# An antibody Fv against a LysR-type helix-turn-helix protein

Let's begin with the surface our antibody covered: a largely hydrophobic patch of helices and an adjoining loop, on an HTH lysR-type domain-containing protein from Gammaproteobacteria.

Our target: MRNSLPSLNALKTFESVARHLSMTLAGQELHVTPGAISLHIRELERQLGLSLFQRNGRKLALTASGQGYYLLHCFGFQPDT

Our starting Fv: VH: QVQLVQSGAEVKKPGSSVKVSCKASGGTFSGSIVSWVRQAPGQGLEWMGWILTRPPDENYAQKFQGRVIITADESSNTAYMELNSLKSEDTAVYYCAKWSVLPPTPDRPTIVVLMDIWGQGTMVTVSS VL: DIVLTQTPLSLPVSLGDQASISCRSSQSLLDSNGNTNLHWYLQKPGQSPKLLIYKVSNRASGVPDRFSGSGSGTDFTLKISRVEAEDLGVYFCSQVSSSSPPTFGAGTKLELK

A model of the two together, with the target as the first chain:
Amino acid sequence: MRNSLPSLNALKTFESVARHLSMTLAGQELHVTPGAISLHIRELERQLGLSLFQRNGRKLALTASGQGYYLLHCFGFQPDT
Amino acid sequence: QVQLVQSGAEVKKPGSSVKVSCKASGGTFSGSIVSWVRQAPGQGLEWMGWILTRPPDENYAQKFQGRVIITADESSNTAYMELNSLKSEDTAVYYCAKWSVLPPTPDRPTIVVLMDIWGQGTMVTVSS
Amino acid sequence: DIVLTQTPLSLPVSLGDQASISCRSSQSLLDSNGNTNLHWYLQKPGQSPKLLIYKVSNRASGVPDRFSGSGSGTDFTLKISRVEAEDLGVYFCSQVSSSSPPTFGAGTKLELK
Repeated sequence: MRNSLPSLNALKTFESVARHLSMTLAGQELHVTPGAISLHIRELERQLGLSLFQRNGRKLALTASGQGYYLLHCFGFQPDT
Repeated sequence: QVQLVQSGAEVKKPGSSVKVSCKASGGTFSGSIVSWVRQAPGQGLEWMGWILTRPPDENYAQKFQGRVIITADESSNTAYMELNSLKSEDTAVYYCAKWSVLPPTPDRPTIVVLMDIWGQGTMVTVSS
Repeated sequence: DIVLTQTPLSLPVSLGDQASISCRSSQSLLDSNGNTNLHWYLQKPGQSPKLLIYKVSNRASGVPDRFSGSGSGTDFTLKISRVEAEDLGVYFCSQVSSSSPPTFGAGTKLELK
């Protein structure tokens, strides 16, 4: 997989889901349906070849890959450029 | 919970290189960010750089740019730090540390980023 | 790079004392989202650092409530209400910012008188 920057919409969707741990609440924040949020997340995961979220029972959580992706792309963890 | 186990202590001569390993057990590095931090005797902590383990993407502190190489081997669940052109001031304990992202809670509605899990440290002594 | 200045560097105490450790940042750690990633670690002799307080005032799992953190902007404080023997060691503050490498204070050694 290439190291390339994702689209702005994909990052916004991912960041919102990571903060809320809820497709429904992310949809409310971004003014789209939870189904649209879920579709955007699945497409992002497909493009990356990584699972970014997992369910522990009914609770949504970031995977290890999801945490790394958040740090690099949402937090902006680029300390020297 | 993930534990980080580092390779053993090393004694090196000036001008040589050292490669320290950091293996995850009880979990995986895959997709994680791992930093290397060193601590000279009686001194504070100094961040050296980091690697995203999958896909590999690394960044180095300016001080170490050109001398440090940080790599990861996903199949062995191990990260490595190689420091070249060693000098006596490189004598230190070298730690690997895994970054974590803590989820929001009602009392703290924001995500937290920090180095949470640390290896036991590897003493590297550089002496003539 | 963001410089963190800790005072004191050595803090001799008797068991049962209150202890207070200061961390001052060379620039505000309040980001544009209202977040402050200022963390405290305890390093006991011969051990690696362990997370104690994260994001100014949040205790890590298993940390007793005699530890508290406070502060904002550039000035931060770690307090121990009643020092116990297990609390001895070196305390480091640490900052995480998207615009600076992670940095650490020089440490405060909490030791018996």

Numbering runs sequentially along each chain, without an antibody scheme. I'll label binder residues heavy or light; all others belong to the target. Every structure and binding change here was predicted, and none was measured.

At the start, heavy I33, W50, W99 and V113 covered the target's L71, L72, F75 and F77, while light CDR3 met F75, F77 and P79. Each step added substitutions to the best design so far, which I'll call the reference.

## Heavy P104D

Heavy P104D retained the reference's predicted affinity. The proline had rested against R19. You might expect aspartate to pair with that arginine, but it found no stable contact. Heavy W47 picked up F77 and heavy P109 picked up H20, perhaps compensating. The reference stayed.

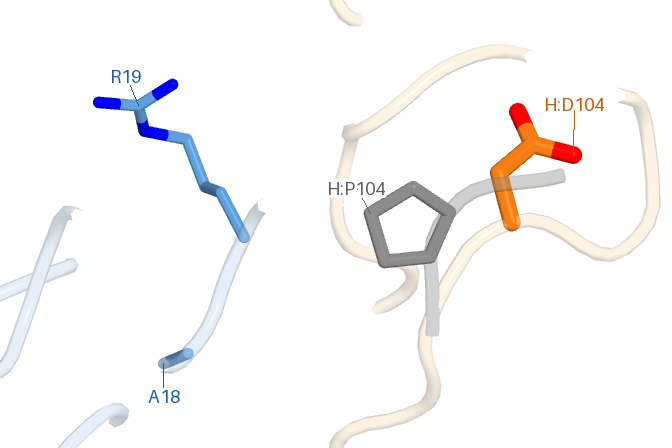
Heavy P104D beside A18 and R19, with the old side chain gray, the new one orange and target residues blue. Here and below, any dashes link polar atoms that lie close in one sampled model; the discussion ignores those that don't recur across predictions.

## Heavy S32T and V101L

With heavy S32T and V101L, variant and reference were predicted to bind about equally, so neither was kept. Heavy position 32 only grazed A64 either way. At heavy 101, leucine still touched Q67 and Y70, but lost valine's L71 contact and backbone hydrogen bond to Q67, at little apparent cost.

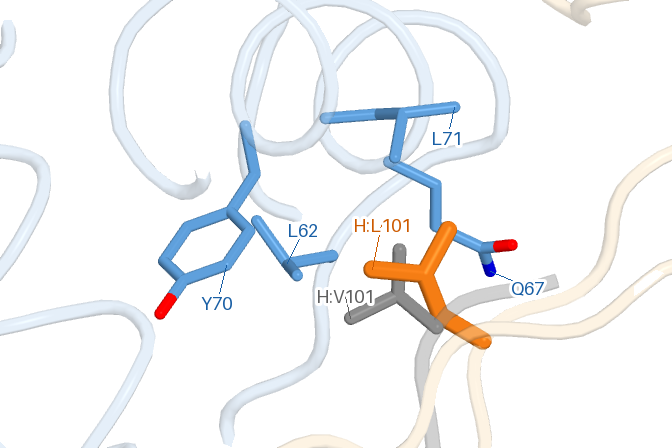
Heavy V101L among L62, Q67, Y70 and L71.

## Heavy N59S and I111L

Introduced together, heavy N59S and I111L produced a predicted gain in binding and made a new reference. Leucine covered A18, R19 and Y70, just as isoleucine had. Asparagine had brushed P79 and D80; serine brushed only D80. Elsewhere, light S98 gained a backbone hydrogen bond with Q78, suggesting a subtle reseating that I can't assign to either substitution.

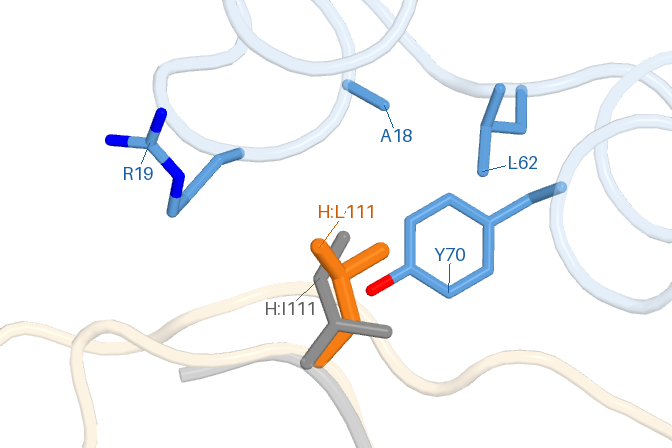
Heavy I111L with A18, R19, L62 and Y70.

## Heavy S30L and light S100W

Heavy S30L with light S100W was a probable wash in the model, and was left behind. Both sites stayed peripheral: leucine skimmed A64, and tryptophan traded a glancing contact with P79 for one with F77. Light S98 lost its hold on F75 and Q78, and heavy W99 left L71, with no evident penalty.

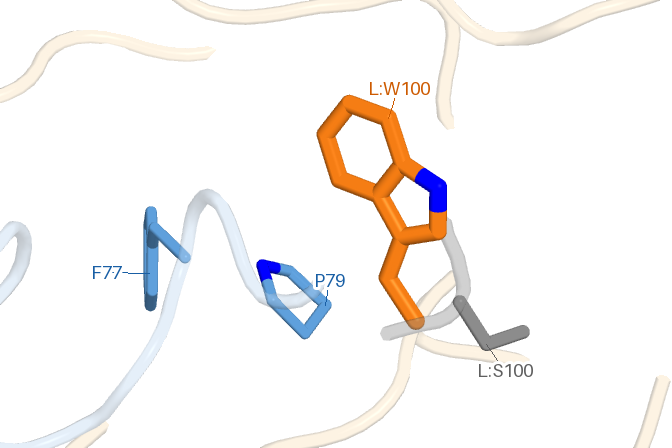
Light S100W near F77 and P79.

## Heavy I33L and L111R

For heavy I33L with L111R, predicted affinity fell far below the reference's. The variant couldn't be placed reliably. Heavy I33 had sat against G68, L71 and F77, and heavy L111 against A18, R19 and Y70. A positive charge beside R19 may have been unwelcome, though reshaping heavy 33 could also have hurt.

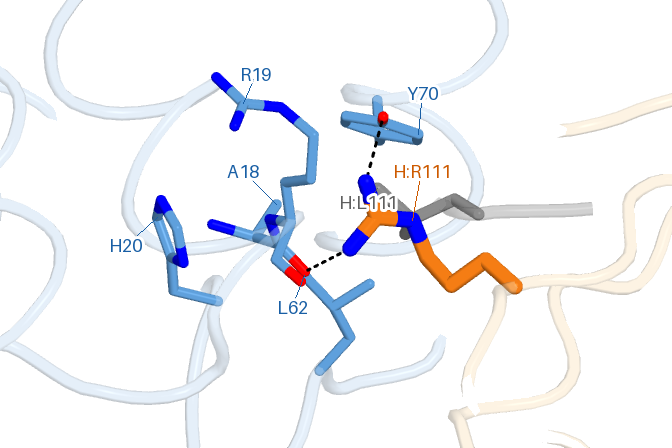
Heavy L111R with A18, R19, H20, L62 and Y70.

## Heavy R54Q and V113F

The variant carrying heavy R54Q and V113F was predicted to bind much more weakly, and gave no trustworthy complex. Heavy R54 had touched L50 and hydrogen-bonded to G49's backbone, which shorter glutamine might not reach. Heavy V113 had nestled against Y70, L71 and F75, where phenylalanine might not fit.

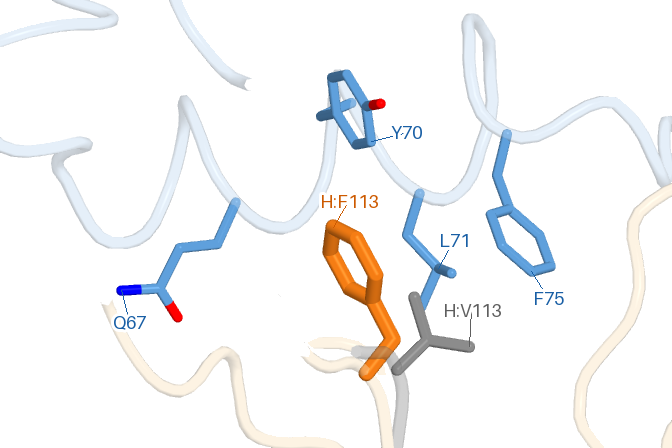
Heavy V113F among Q67, Y70, L71 and F75.

## Heavy G31S and P55N

Added to the reference, heavy G31S and P55N produced a predicted loss in binding. Serine gained a hydrogen bond to S65, which glycine had only grazed, while asparagine lost proline's faint touch on L50. Farther away, heavy W99 released L71, and light S98 released F75 and Q78. Perhaps altered loop geometry outweighed the new bond.

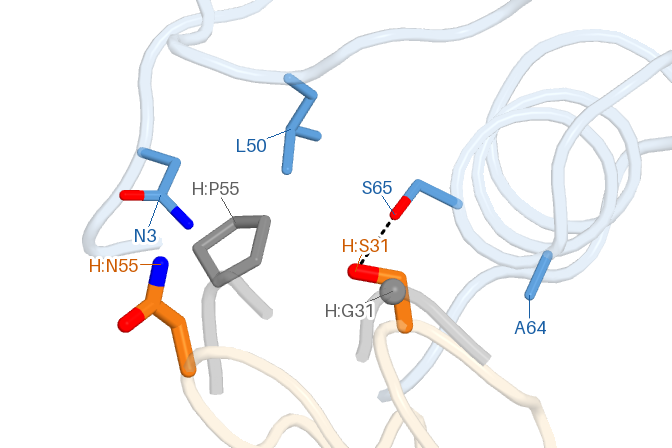
Heavy G31S and P55N with the target's N3, L50, A64 and S65.

## Heavy V101I

Heavy V101I was a probable impairment, and a large one, in the model. Valine had fitted against L62, Q67, Y70 and L71, its backbone bonding to Q67; isoleucine yielded no dependable placement. Remember that leucine was tolerated in an earlier background. Shape may therefore have mattered more than size, with isoleucine's branched, longer side chain harder to accommodate.

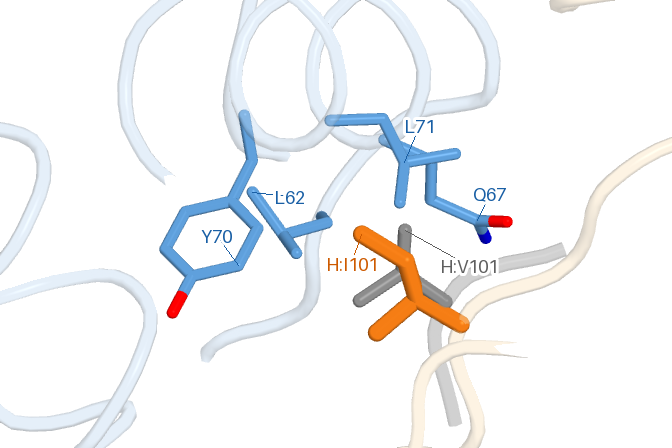
Heavy V101I beside L62, Q67, Y70 and L71.

## Heavy R54L and light P101Y

With heavy R54L and light P101Y, computed affinity diminished. Leucine still lay against L50, but its side chain couldn't donate arginine's hydrogen bond to G49. Tyrosine lost proline's slight touch on P79. Heavy P104 also left R19, and light S98 lost its Q78 bond, so the cause remained uncertain.

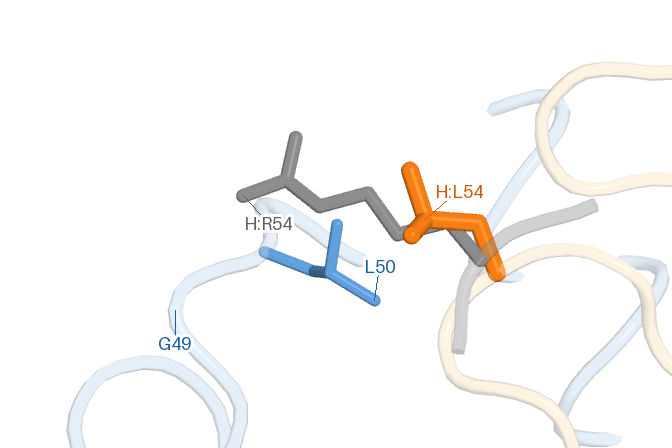
Heavy R54L beside G49 and L50.

## Light S97V and S98F

So, light S97V plus S98F versus the reference: far weaker predicted binding, with no convincing arrangement. Light S97 had merely skirted F75 and F77, whereas light S98 had pressed against F75 and paired its backbone with Q78. Bulkier residues may have prevented that close approach.

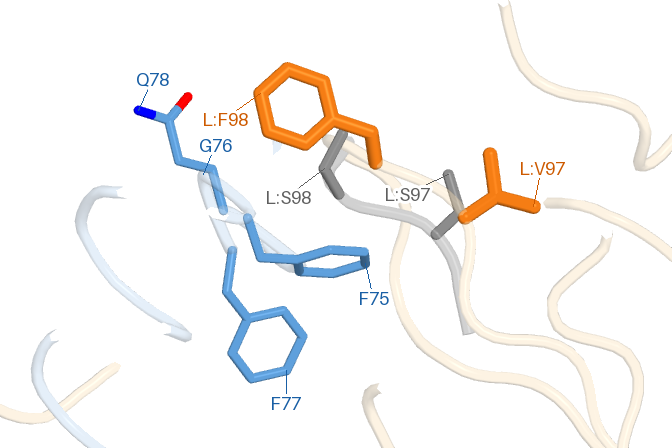
Light S97V and S98F, overlaid on the earlier design's pose, with F75, G76, F77 and Q78.

## Heavy I33T and D57N

Heavy I33T and D57N produced a large loss in predicted binding, leaving the complex unresolved. Heavy D57 had lacked a stable contact, while heavy I33 had covered G68, L71 and F77. I suspect smaller, polar threonine suited that oily patch poorly, but it wasn't tried alone.

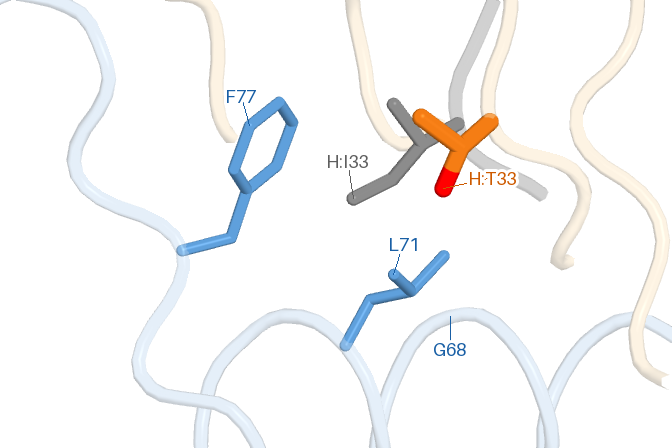
Heavy I33T, overlaid on the earlier design's pose, with G68, L71 and F77.

## Heavy L102I and light S100G

Heavy L102I with light S100G was a probable improvement in the model, and both entered the reference. Heavy 102 had no consistent target contact before or after. Light S100 had just brushed P79, but glycine formed a backbone-to-backbone hydrogen bond with Q78. Glycine's conformational freedom plausibly allowed this, although the heavy substitution may have contributed indirectly.

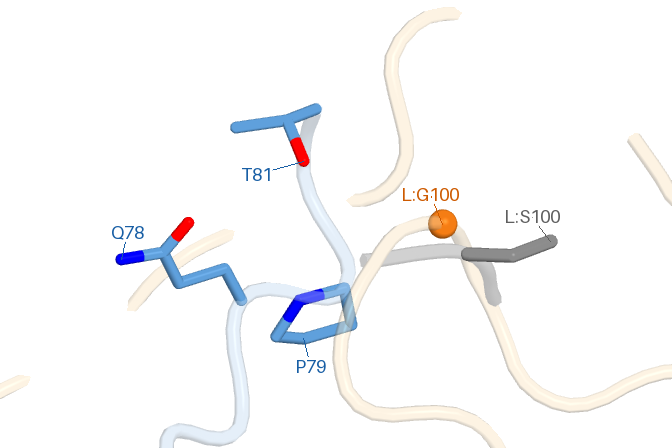
Light S100G alongside Q78, P79 and T81.

## Heavy V113P

With heavy V113P, predicted affinity improved, and this variant became the reference. Proline kept valine's contacts with L71 and F75 but gave up Y70. Heavy V101 regained L71, and heavy S30's backbone bonded to S65. The compact, rigid ring may have steadied heavy CDR3 in a favorable shape.

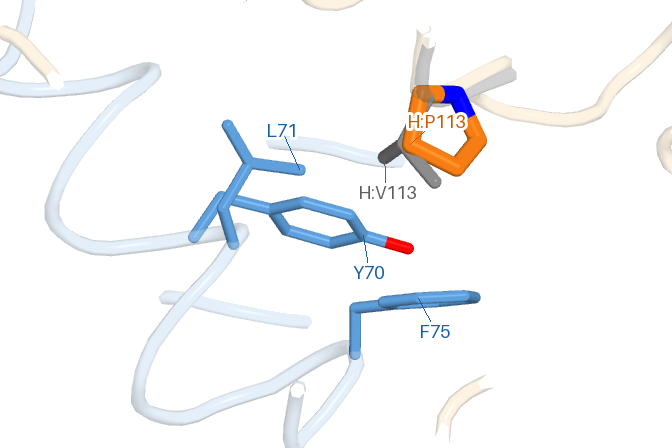
Heavy V113P with Y70, L71 and F75.

## Light V96W

The light V96W variant was predicted to bind far more weakly than the reference. Valine had sat snugly against F75; tryptophan only skimmed F75 and F77. Aromatic neighbors apparently didn't make up for a ring too large to settle there.

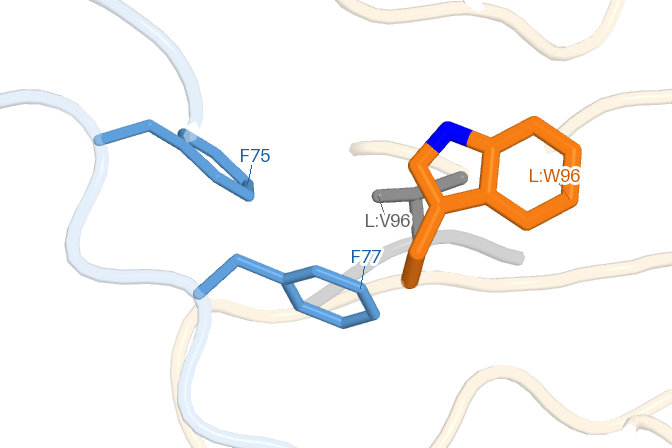
Light V96W beside F75 and F77.

## Light S97L

Light S97L produced no net change in predicted binding and wasn't kept. Leucine, like serine, hardly reached F75 and F77, while heavy W50 lost its F77 contact. This tolerance hinted that light S98F had been the costlier half of the earlier pair.

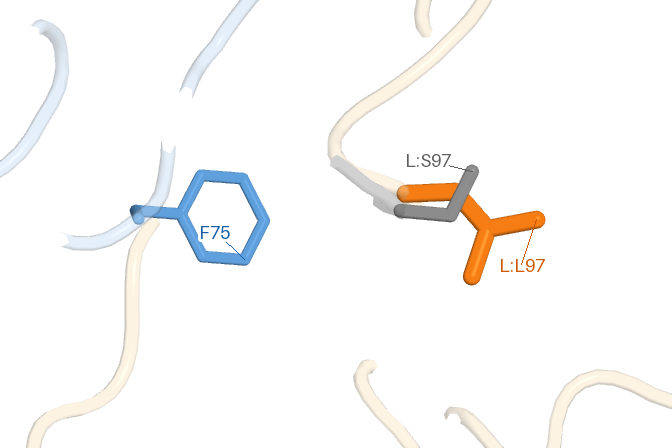
Light S97L near F75.

## Heavy S59F and P109A

Heavy S59F with P109A was a probable severe impairment in the model. By this stage, heavy S59 had formed a hydrogen bond to D80. Phenylalanine leaned on P79 and D80, but offered that carboxylate no hydrogen bond. Alanine grazed R19 as proline had, yet heavy L111 lost R19, so a loosened loop may have contributed too.

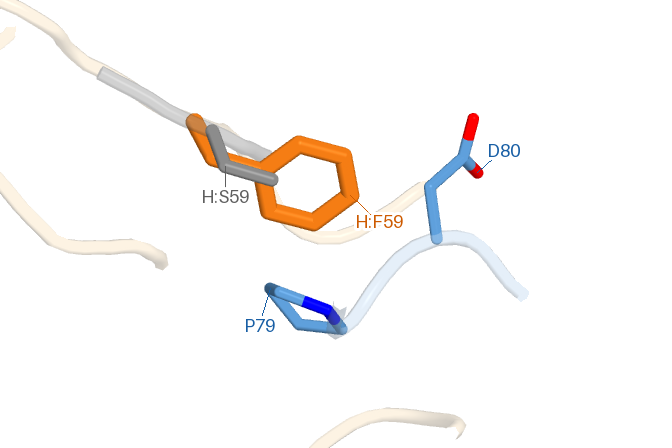
Heavy S59F beside P79 and D80.

## What the target wanted

The best design carried heavy N59S, L102I, I111L and V113P, plus light S100G. Its interface was confidently modelled, and its predicted binding was far better than the starting design's.

Its sequence: VH: QVQLVQSGAEVKKPGSSVKVSCKASGGTFSGSIVSWVRQAPGQGLEWMGWILTRPPDESYAQKFQGRVIITADESSNTAYMELNSLKSEDTAVYYCAKWSVIPPTPDRPTLVPLMDIWGQGTMVTVSS VL: DIVLTQTPLSLPVSLGDQASISCRSSQSLLDSNGNTNLHWYLQKPGQSPKLLIYKVSNRASGVPDRFSGSGSGTDFTLKISRVEAEDLGVYFCSQVSSSGPPTFGAGTKLELK

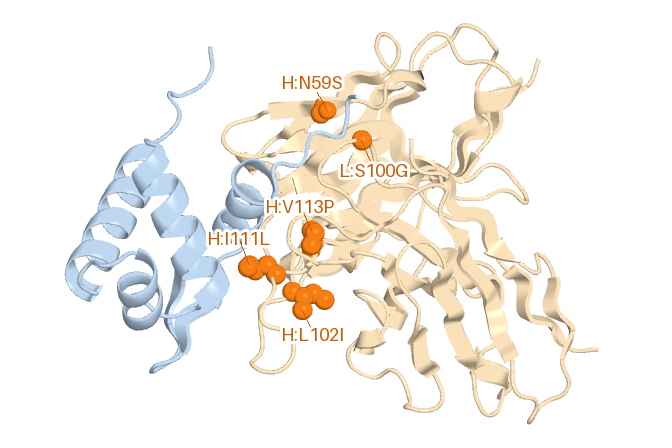
The final complex, with the target pale blue, the binder pale orange and side chains changed from the start as orange spheres.

So what did the predictions favor? First, closely fitted hydrophobic side chains around L71, F75 and F77: aliphatic heavy I33 and V101, aromatic heavy W50 and W99, and compact heavy P113 and light V96. Heavy L111 extended that cover to A18, R19 and Y70.

Second, they favored hydrogen bonds around the rim: heavy R54 reaching G49, heavy S59 meeting D80, and small light S98 and G100 bringing their backbones to Q78.

Finally, they argued against isoleucine at heavy 101 and tryptophan at light 96. Less certainly, since these came in pairs, they discouraged polarity at heavy 33, positive charge at heavy 111, losing arginine at heavy 54, and bulky aromatics at heavy 59, heavy 113 or light 98.